The starting design is a nanobody that sits against a GIY-YIG nuclease family protein from Heimdallarchaeum, gripping a patch of strands and loops with all three CDRs and a little framework. Every structure and binding outcome here comes from computational prediction rather than measurement.

Target: MLFLPIISFSQGLKGSYLLFIQLNKRITINLSKKHFSLEEACYIYVGSAFGAGGLKSRVSHHLLKEKTQRWHIDFLTTSPYSEIVGVVYFIDQKVECYLGKLFSSFSSLEPVFGFGNSDCKANCDSHLYKIVKSK

Starting nanobody: QVQLVESGGGLVQAGGSLRLSCAASGSISSFSYMGWYRQAPGKQREVVATSNLYQPPTYADSVKGRFTISRDNDKNTVDLQMNNLKPEDTADYYCRAIRISPDFKVDDYWGQGTQVTVSS

In silico complex, binder last:
């Protein structure tokens, strides 16, 4: 588990990652087949980057506030109310689906059902989880 | 453990300037996110300016060009330089800091606030 600035990565390192995203105002994401209502909270997004650009390219894309919105996560990261507050890397580890299943088991994490999981073969509830505060 | 302490608030004439400062105490670990929020009487709290380690600073539209957030990672402080102040900037100003611990826990801290009053 590594908390590294993205600039320190060699081009092409591959693996899985977590994004910690603070949303400072409620937003609604309306897609043709899906509707998400996201409350003000901190969220964990689970992803992987085993393509040619690797972790550096994929995470750099998520850090852009202006980009073509292709995936569910793009609609969250381009919101003016969202801020990336953490990035965690799992270098050379294909753990995206494993982490999705693991996070579904934590009572402190609420899945945003159906978010980013359309191609998930591990039957994850979501790849985006709301962090709920315990008392 | 961790405590955020704001300073620099007060009474100022419209058109004037103030510099708010927020210092984190009790823990040496750095924060990935520090920001300033404000709440005027009878209104909801709003984000004013943010600084994180991954993206450029952001500002509320109402303060762009007038306020500048700056950060000193060595001192774990975040400052808000407020220029050309207007009566509508009158509010309690709150510092917030967020870090991700090694066990994926999100530590989310708020200061107690400092009052800014801008007289016309």
């Amino acid at each position: 588990m590594l908390f590294l600035p993205i600039i320190s990565f060699s081009q092409g390192l591959k693996g899985s990652y977590l994004l910690f995203i603070q949303l400072n105002k409620r937003i609604t994401i309306n897609l043709s087949k899906k509707h998400f209502s996201l409350e003000e909270a901190c969220y964990i997004y689970v992803g992987s980057a085993f393509g040619a650009g690797g972790l550096k390219s994929r995470v750099s894309h998520h850090l852009l506030k202006e980009k073509t919105q292709r995936w569910h996560i793009d609609f969250l990261t381009t919101s003016p109310y969202s801020e990336i507050v953490g990035v965690v890397y799992f270098i050379d580890q294909k753990v995206e689906c494993y982490l999705g299943k693991l996070f579904s088991s934590f009572s402190s994490l609420e899945p945003v059902f159906g978010f980013g999981n359309s191609d998930c073969k591990a039957n994850c509830d979501s790849h985006l989880y709301k962090i709920v505060k315990s008392k | 453990q961790v405590q955020l302490v704001e300073s620099g608030g007060g009474l100022v004439q419209a058109g004037g300037s103030l510099r708010l400062s927020c210092a984190a105490s009790g823990s040496i670990s750095s924060f990935s996110y520090m920001g300033w929020y404000r709440q005027a009487p009878g209104k909801q709290r709003e984000v004013v300016a943010t600084s994180n380690l991954y993206q450029p600073p952001t500002y509320a539209d109402s303060v762009k060009g007038r306020f500048t957030i700056s950060r000193d990672n060595d001192k774990n402080t975040v400052d808000l330089q407020m220029n050309n102040l207007k009566p509508e900037d009158t509010a309690d100003y709150y510092c917030r800091a967020i870090r991700i611990s090694p066990d994926f826990k999100v530590d989310d801290y708020w200061g107690q606030g400092t009052q800014v009053t801008v007289s016309s």

Numbering runs sequentially along each chain, not by an antibody scheme. The binder's Y33 and CDR2 cover target residues E83 to V87, with several hydrogen bonds to E83. In CDR3, I98, I100, F104 and V106 lie across a largely hydrophobic surface around target F20 and V85.

## Mutant 1

Q: Binder I100 rests against target F3, F20 and V85. Tell me, what does I to K at position 100 do to affinity?

A: It lowers predicted affinity sharply, and no reliable pose emerges. A charge is probably hard to accommodate among these hydrophobic side chains. The start remains the running best.

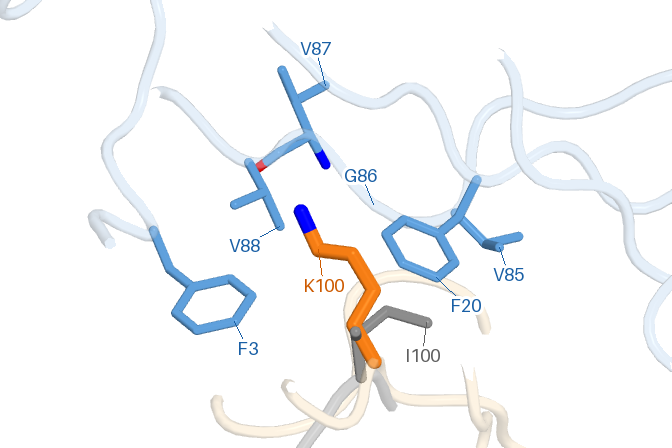
I to K at position 100, overlaid on the earlier pose, with the old side chain gray, the new orange, and target residues including F3, F20 and V85 blue. Throughout, dashed lines are the polar contacts of just the one model drawn; the discussion ignores those that don't recur across predictions.

## Mutant 2

Q: Binder Y33 contacts target E83 and V85, while F104 contacts M1, L18, F20, V88 and F90. Which way does affinity move with Y to H at position 33 and F to V at position 104?

A: It is predicted to stay about put, so neither is kept. Histidine retains V85 and hydrogen bonds to E83, while binder T58 loses its bond there. Valine keeps only M1 and F20. Gains and losses may cancel.

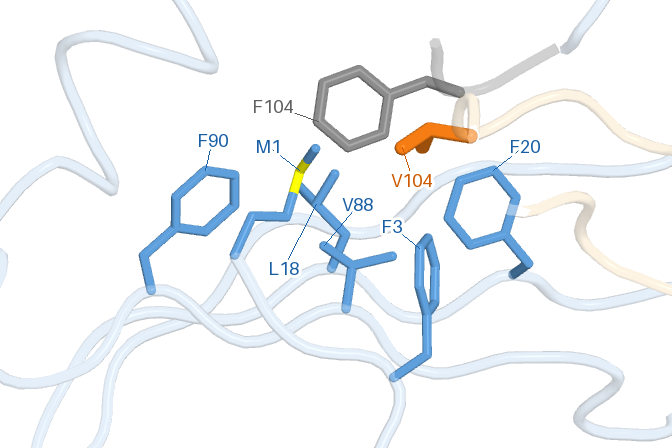
F to V at position 104, near target M1, L18, F20, V88 and F90.

## Mutant 3

Q: Binder S101 just grazes target F3. Would S to T at position 101 hurt binding?

A: No, little effect is predicted, and serine stays. Threonine also only grazes F3, so its extra methyl group presumably has little to do.

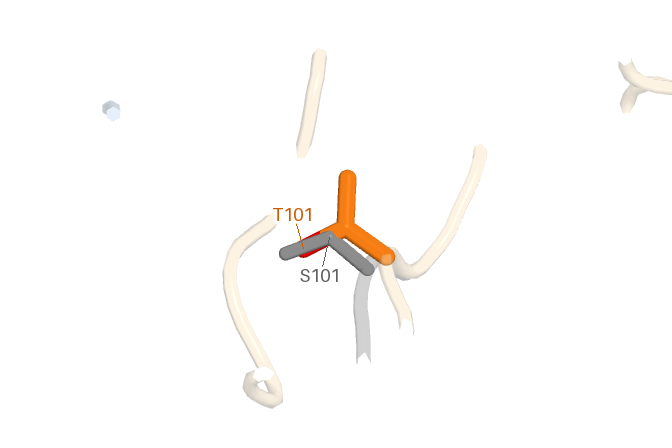
S to T at position 101, with no target residue close enough to draw.

## Mutant 4

Q: Binder S32 hydrogen bonds to the backbone of target V85. Does S to G at position 32 bring stronger binding than the running best?

A: Yes, predicted binding strengthens, and this becomes the running best. Glycine makes no lasting contact, but the pose shifts, bringing binder F104 against target I44, F103 and F106. Binder Y37 lets go of target N24, and T50 loses its bond to E83. Glycine's flexibility may allow a better overall fit.

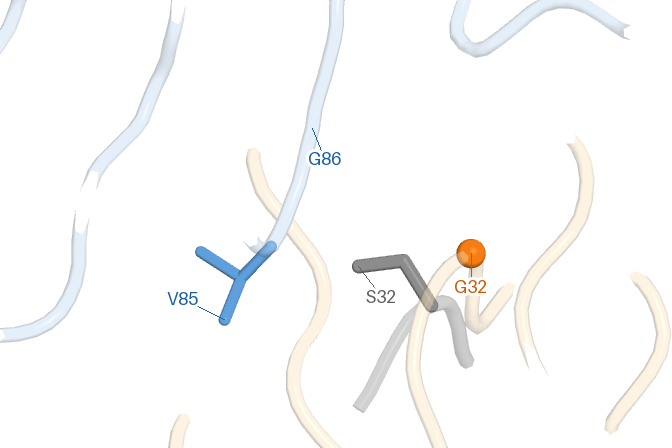
S to G at position 32, beside target V85 and G86.

## Mutant 5

Q: Binder I98 lies against target Q22 and V85, and D108 now brushes Q22. Any binding benefit from I to R at position 98 with D to S at position 108?

A: None. The pair is a large predicted liability and is dropped. No dependable pose remains. Arginine beside hydrophobic V85 is a plausible cause, though neither mutation is tested alone.

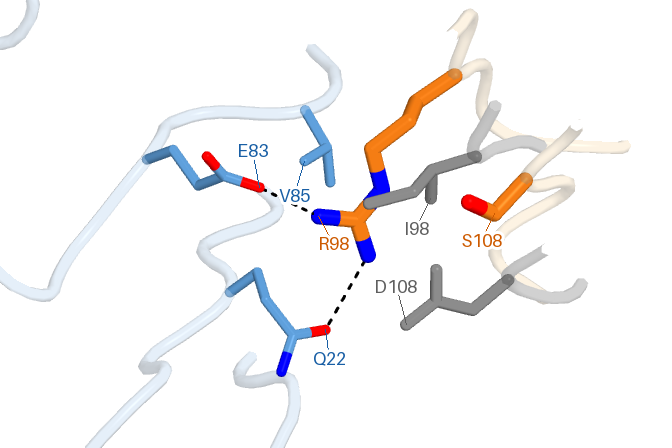
I to R at position 98 and D to S at position 108, with target Q22, E83 and V85.

## Mutant 6

Q: Binder Y54 covers target L63 and I84 to V87, bonding to the I84 backbone, while R96 hydrogen bonds to N24. What do Y to R at position 54 and R to G at position 96 do to affinity?

A: They lower predicted affinity greatly and are discarded. The binder cannot be placed with confidence. A charge on a hydrophobic patch, the loss of the N24 bond, or both could be responsible.

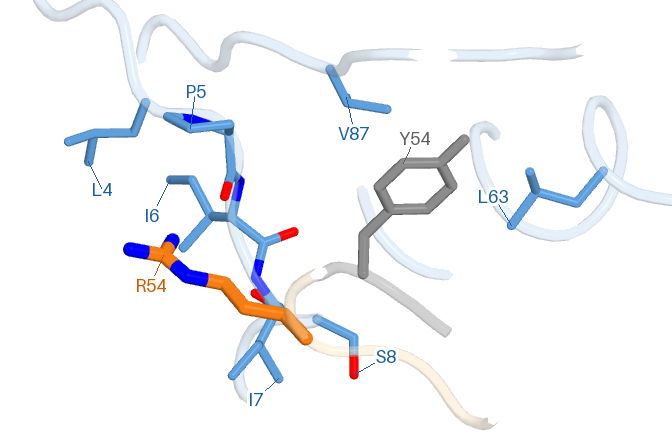
Y to R at position 54, overlaid on the earlier pose near target L4 to S8, L63 and V87.

## Mutant 7

Q: Binder Y54 still covers that patch, and F104 meets target F20, I44, F103, F106 and L109. Which direction does affinity take with Y to L at position 54 and F to L at position 104?

A: Upward, in the prediction, and both carry forward. The pose shifts, setting L54 on target I84 and G86, and L104 on V88. Binder Y33 and Y37 gain hydrogen bonds to target N24. Smaller hydrophobic side chains may permit this reseating, but the credit belongs to the pair.

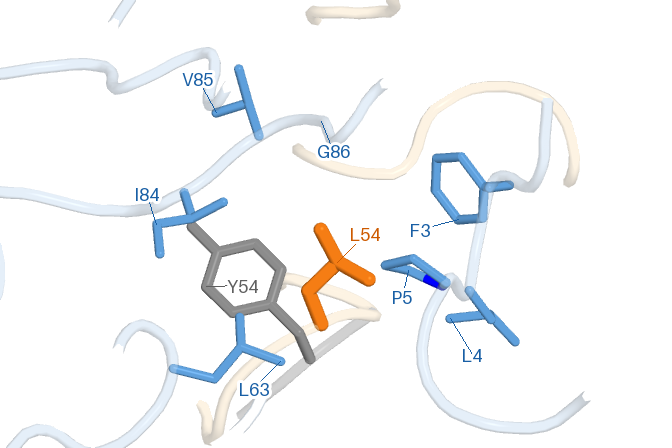
Y to L at position 54, with the old binder overlaid on the new pose near target L63, I84, V85 and G86.

## Mutant 8

Q: Binder F31 has no stable target contact, and L104 sits on target V88. Would F to L at position 31 with L to S at position 104 hurt binding?

A: Yes, it is predicted to hurt badly, so the running best stands. The pose moves, L31 stays unengaged, and serine merely skims target F3, F20 and V88. Lost hydrophobic packing seems the likelier cause, although position 31 could affect loop shape.

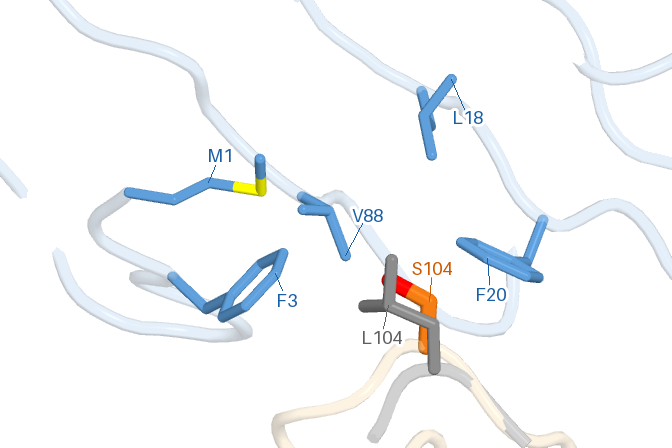
L to S at position 104, near target F3, F20 and V88.

## Mutant 9

Q: Binder L53 makes no lasting contact, and T58 hydrogen bonds to target E83. Do L to R at position 53 and T to N at position 58 strengthen binding?

A: Yes, stronger binding is predicted, giving a new running best. N58 bonds to the backbone of target P80, while R53 finds no steady partner. The new bond or a more polar surface might help, but the contacts do not settle it.

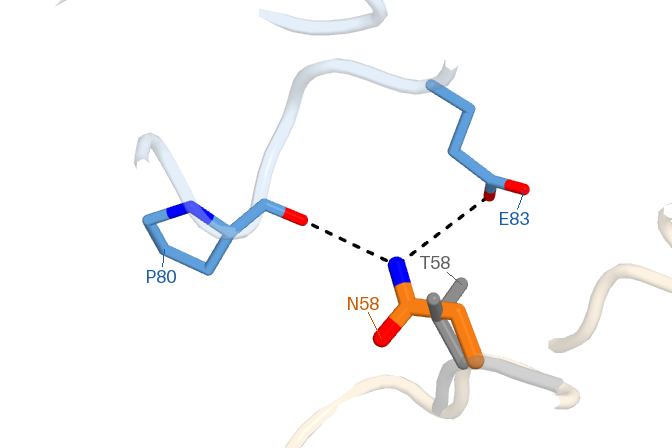
T to N at position 58, beside target P80 and E83.

## Mutant 10

Q: Binder Y33 bonds to target N24 and leans on E83 and V85, while N52 bonds to E83 and the I84 backbone. Any benefit from Y to F at position 33 with N to T at position 52?

A: None. Predicted binding weakens, and neither is kept. F33 contacts target Q22, E83 and V85, and T52 contacts E83, but both positions lose their hydrogen bonds. Added packing elsewhere apparently fails to compensate.

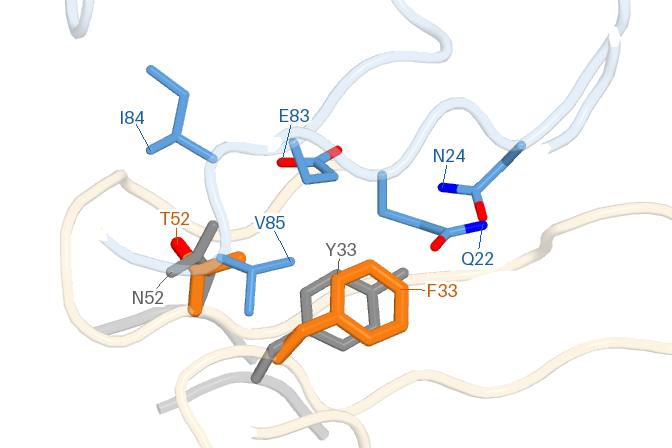
Y to F at position 33 and N to T at position 52, with target Q22, N24 and E83 to V85.

## Mutant 11

Q: Binder N58 bonds to the backbone of target P80. Tell me, what does N to A at position 58 do to affinity?

A: It leaves predicted affinity about unchanged, and asparagine stays. Alanine loses the bond and only brushes target E83. This suggests that the P80 bond contributes little and may not explain the earlier gain.

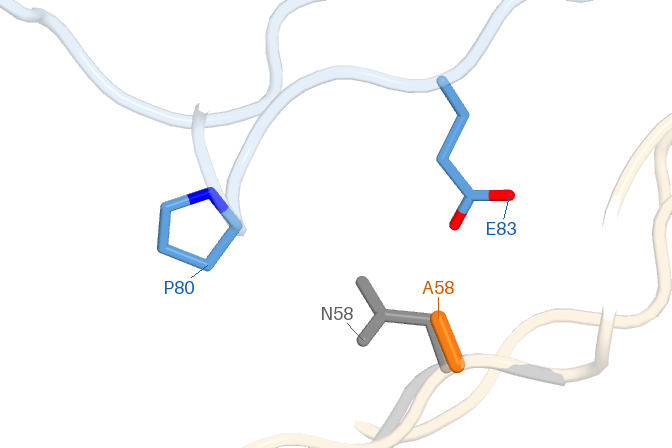
N to A at position 58, beside target P80 and E83.

## Mutant 12

Q: Binder L54 rests on target I84 and G86, and D108 scarcely reaches K133. Where does affinity go with L to I at position 54 and D to W at position 108?

A: Steeply downward, as modelled, so both are dropped. I54 contacts target L63 and G86, and W108 contacts C42 and I131. However, binder Y33 and N52 lose their bonds to N24 and E83 respectively, and binder V47 leaves N24. The added bulk or altered branching may disturb this polar network.

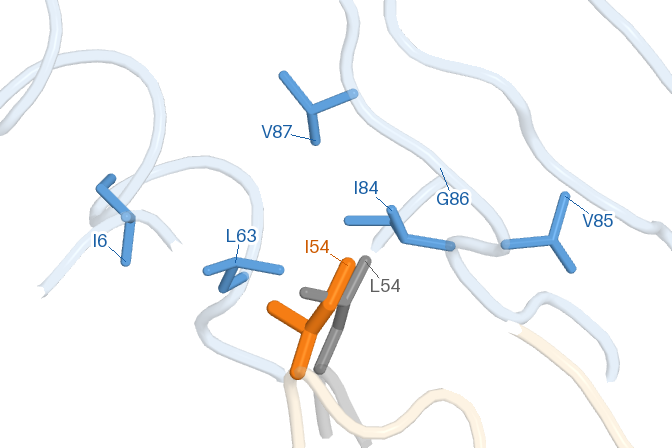
L to I at position 54, near target L63, I84 and G86.

## Mutant 13

Q: Binder Y33 links target N24, E83 and V85. Would Y to R at position 33 hurt how the binder sticks?

A: Yes, severe harm is predicted, and tyrosine stays. No trustworthy pose appears. Although E83 offers an opposite charge, arginine probably cannot reproduce the ring's fit against V85.

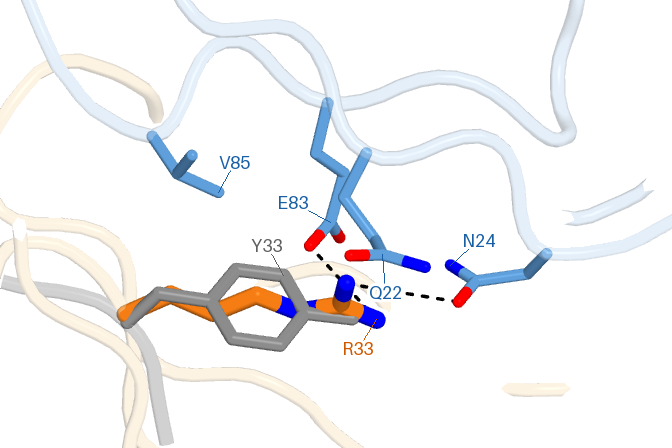
Y to R at position 33, among target Q22, N24, E83 and V85.

## Mutant 14

Q: Binder I28 has no steady partner, and Y33 holds those same target residues. Does I to V at position 28 with Y to R at position 33 improve on the running best?

A: No, predicted binding weakens greatly, and the pair is discarded. Again the pose is uncertain. Arginine alone does similar damage, so it is the likely cause, and valine offers no rescue.

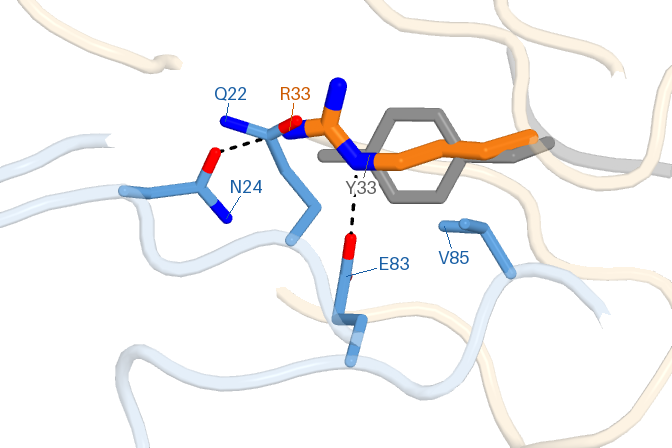
Y to R at position 33 in the double mutant, with target Q22, N24, E83 and V85.

## Mutant 15

Q: Binder L104 now contacts target M1 and V88, and D108 grazes K133. Any benefit from L to Q at position 104 with D to E at position 108?

A: None. They are a large predicted liability, and neither is kept. Glutamine retains both contacts, E108 forms a salt bridge with K133, and binder R96 gains a bond to target Q22. These contacts do not explain the loss, though a polar amide in a hydrophobic site may be costly.

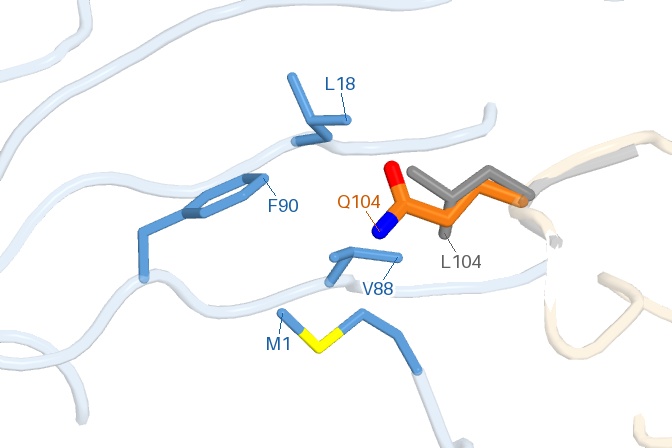
L to Q at position 104, near target M1, L18, V88 and F90.

## What this target wants

The overall best is mutant 9, predicted to bind far better than the start, with a confidently modelled interface. Its new residues are G32, R53, L54, N58 and L104.

Final nanobody: QVQLVESGGGLVQAGGSLRLSCAASGSISSFGYMGWYRQAPGKQREVVATSNRLQPPNYADSVKGRFTISRDNDKNTVDLQMNNLKPEDTADYYCRAIRISPDLKVDDYWGQGTQVTVSS

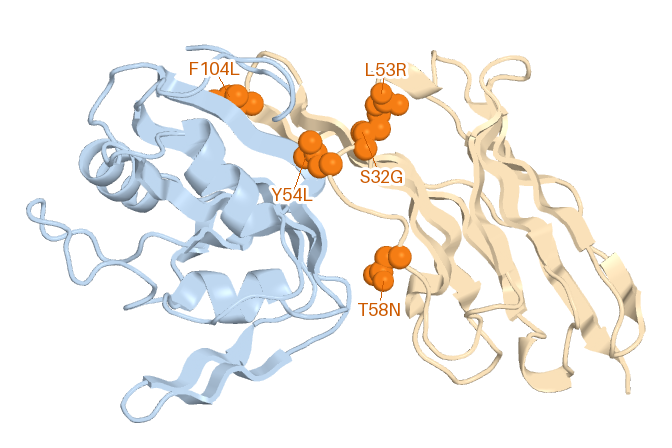
The final complex, with the target pale blue, the binder pale orange, and side chains that differ from the start as orange spheres.

The predictions favor hydrophobic binder side chains at positions 54, 98, 100 and 104, facing target F20 and I84 to V88. Leucines at 54 and 104 together outdo the original aromatics. Binder V106 extends this surface but is never varied.

They also favor hydrogen bonds to target N24, E83 and the I84 backbone, supplied in part by binder Y33 and N52. Glycine beats serine at binder position 32, probably through flexibility, while 58 and 101 tolerate the small changes tried.

In the binder, the predictions argue against lysine at 100 and arginine at 33. Less directly, paired mutations warn against arginine at 54 or 98, polar residues at 104, and trading the hydrogen bonds of 33 and 52 for extra packing.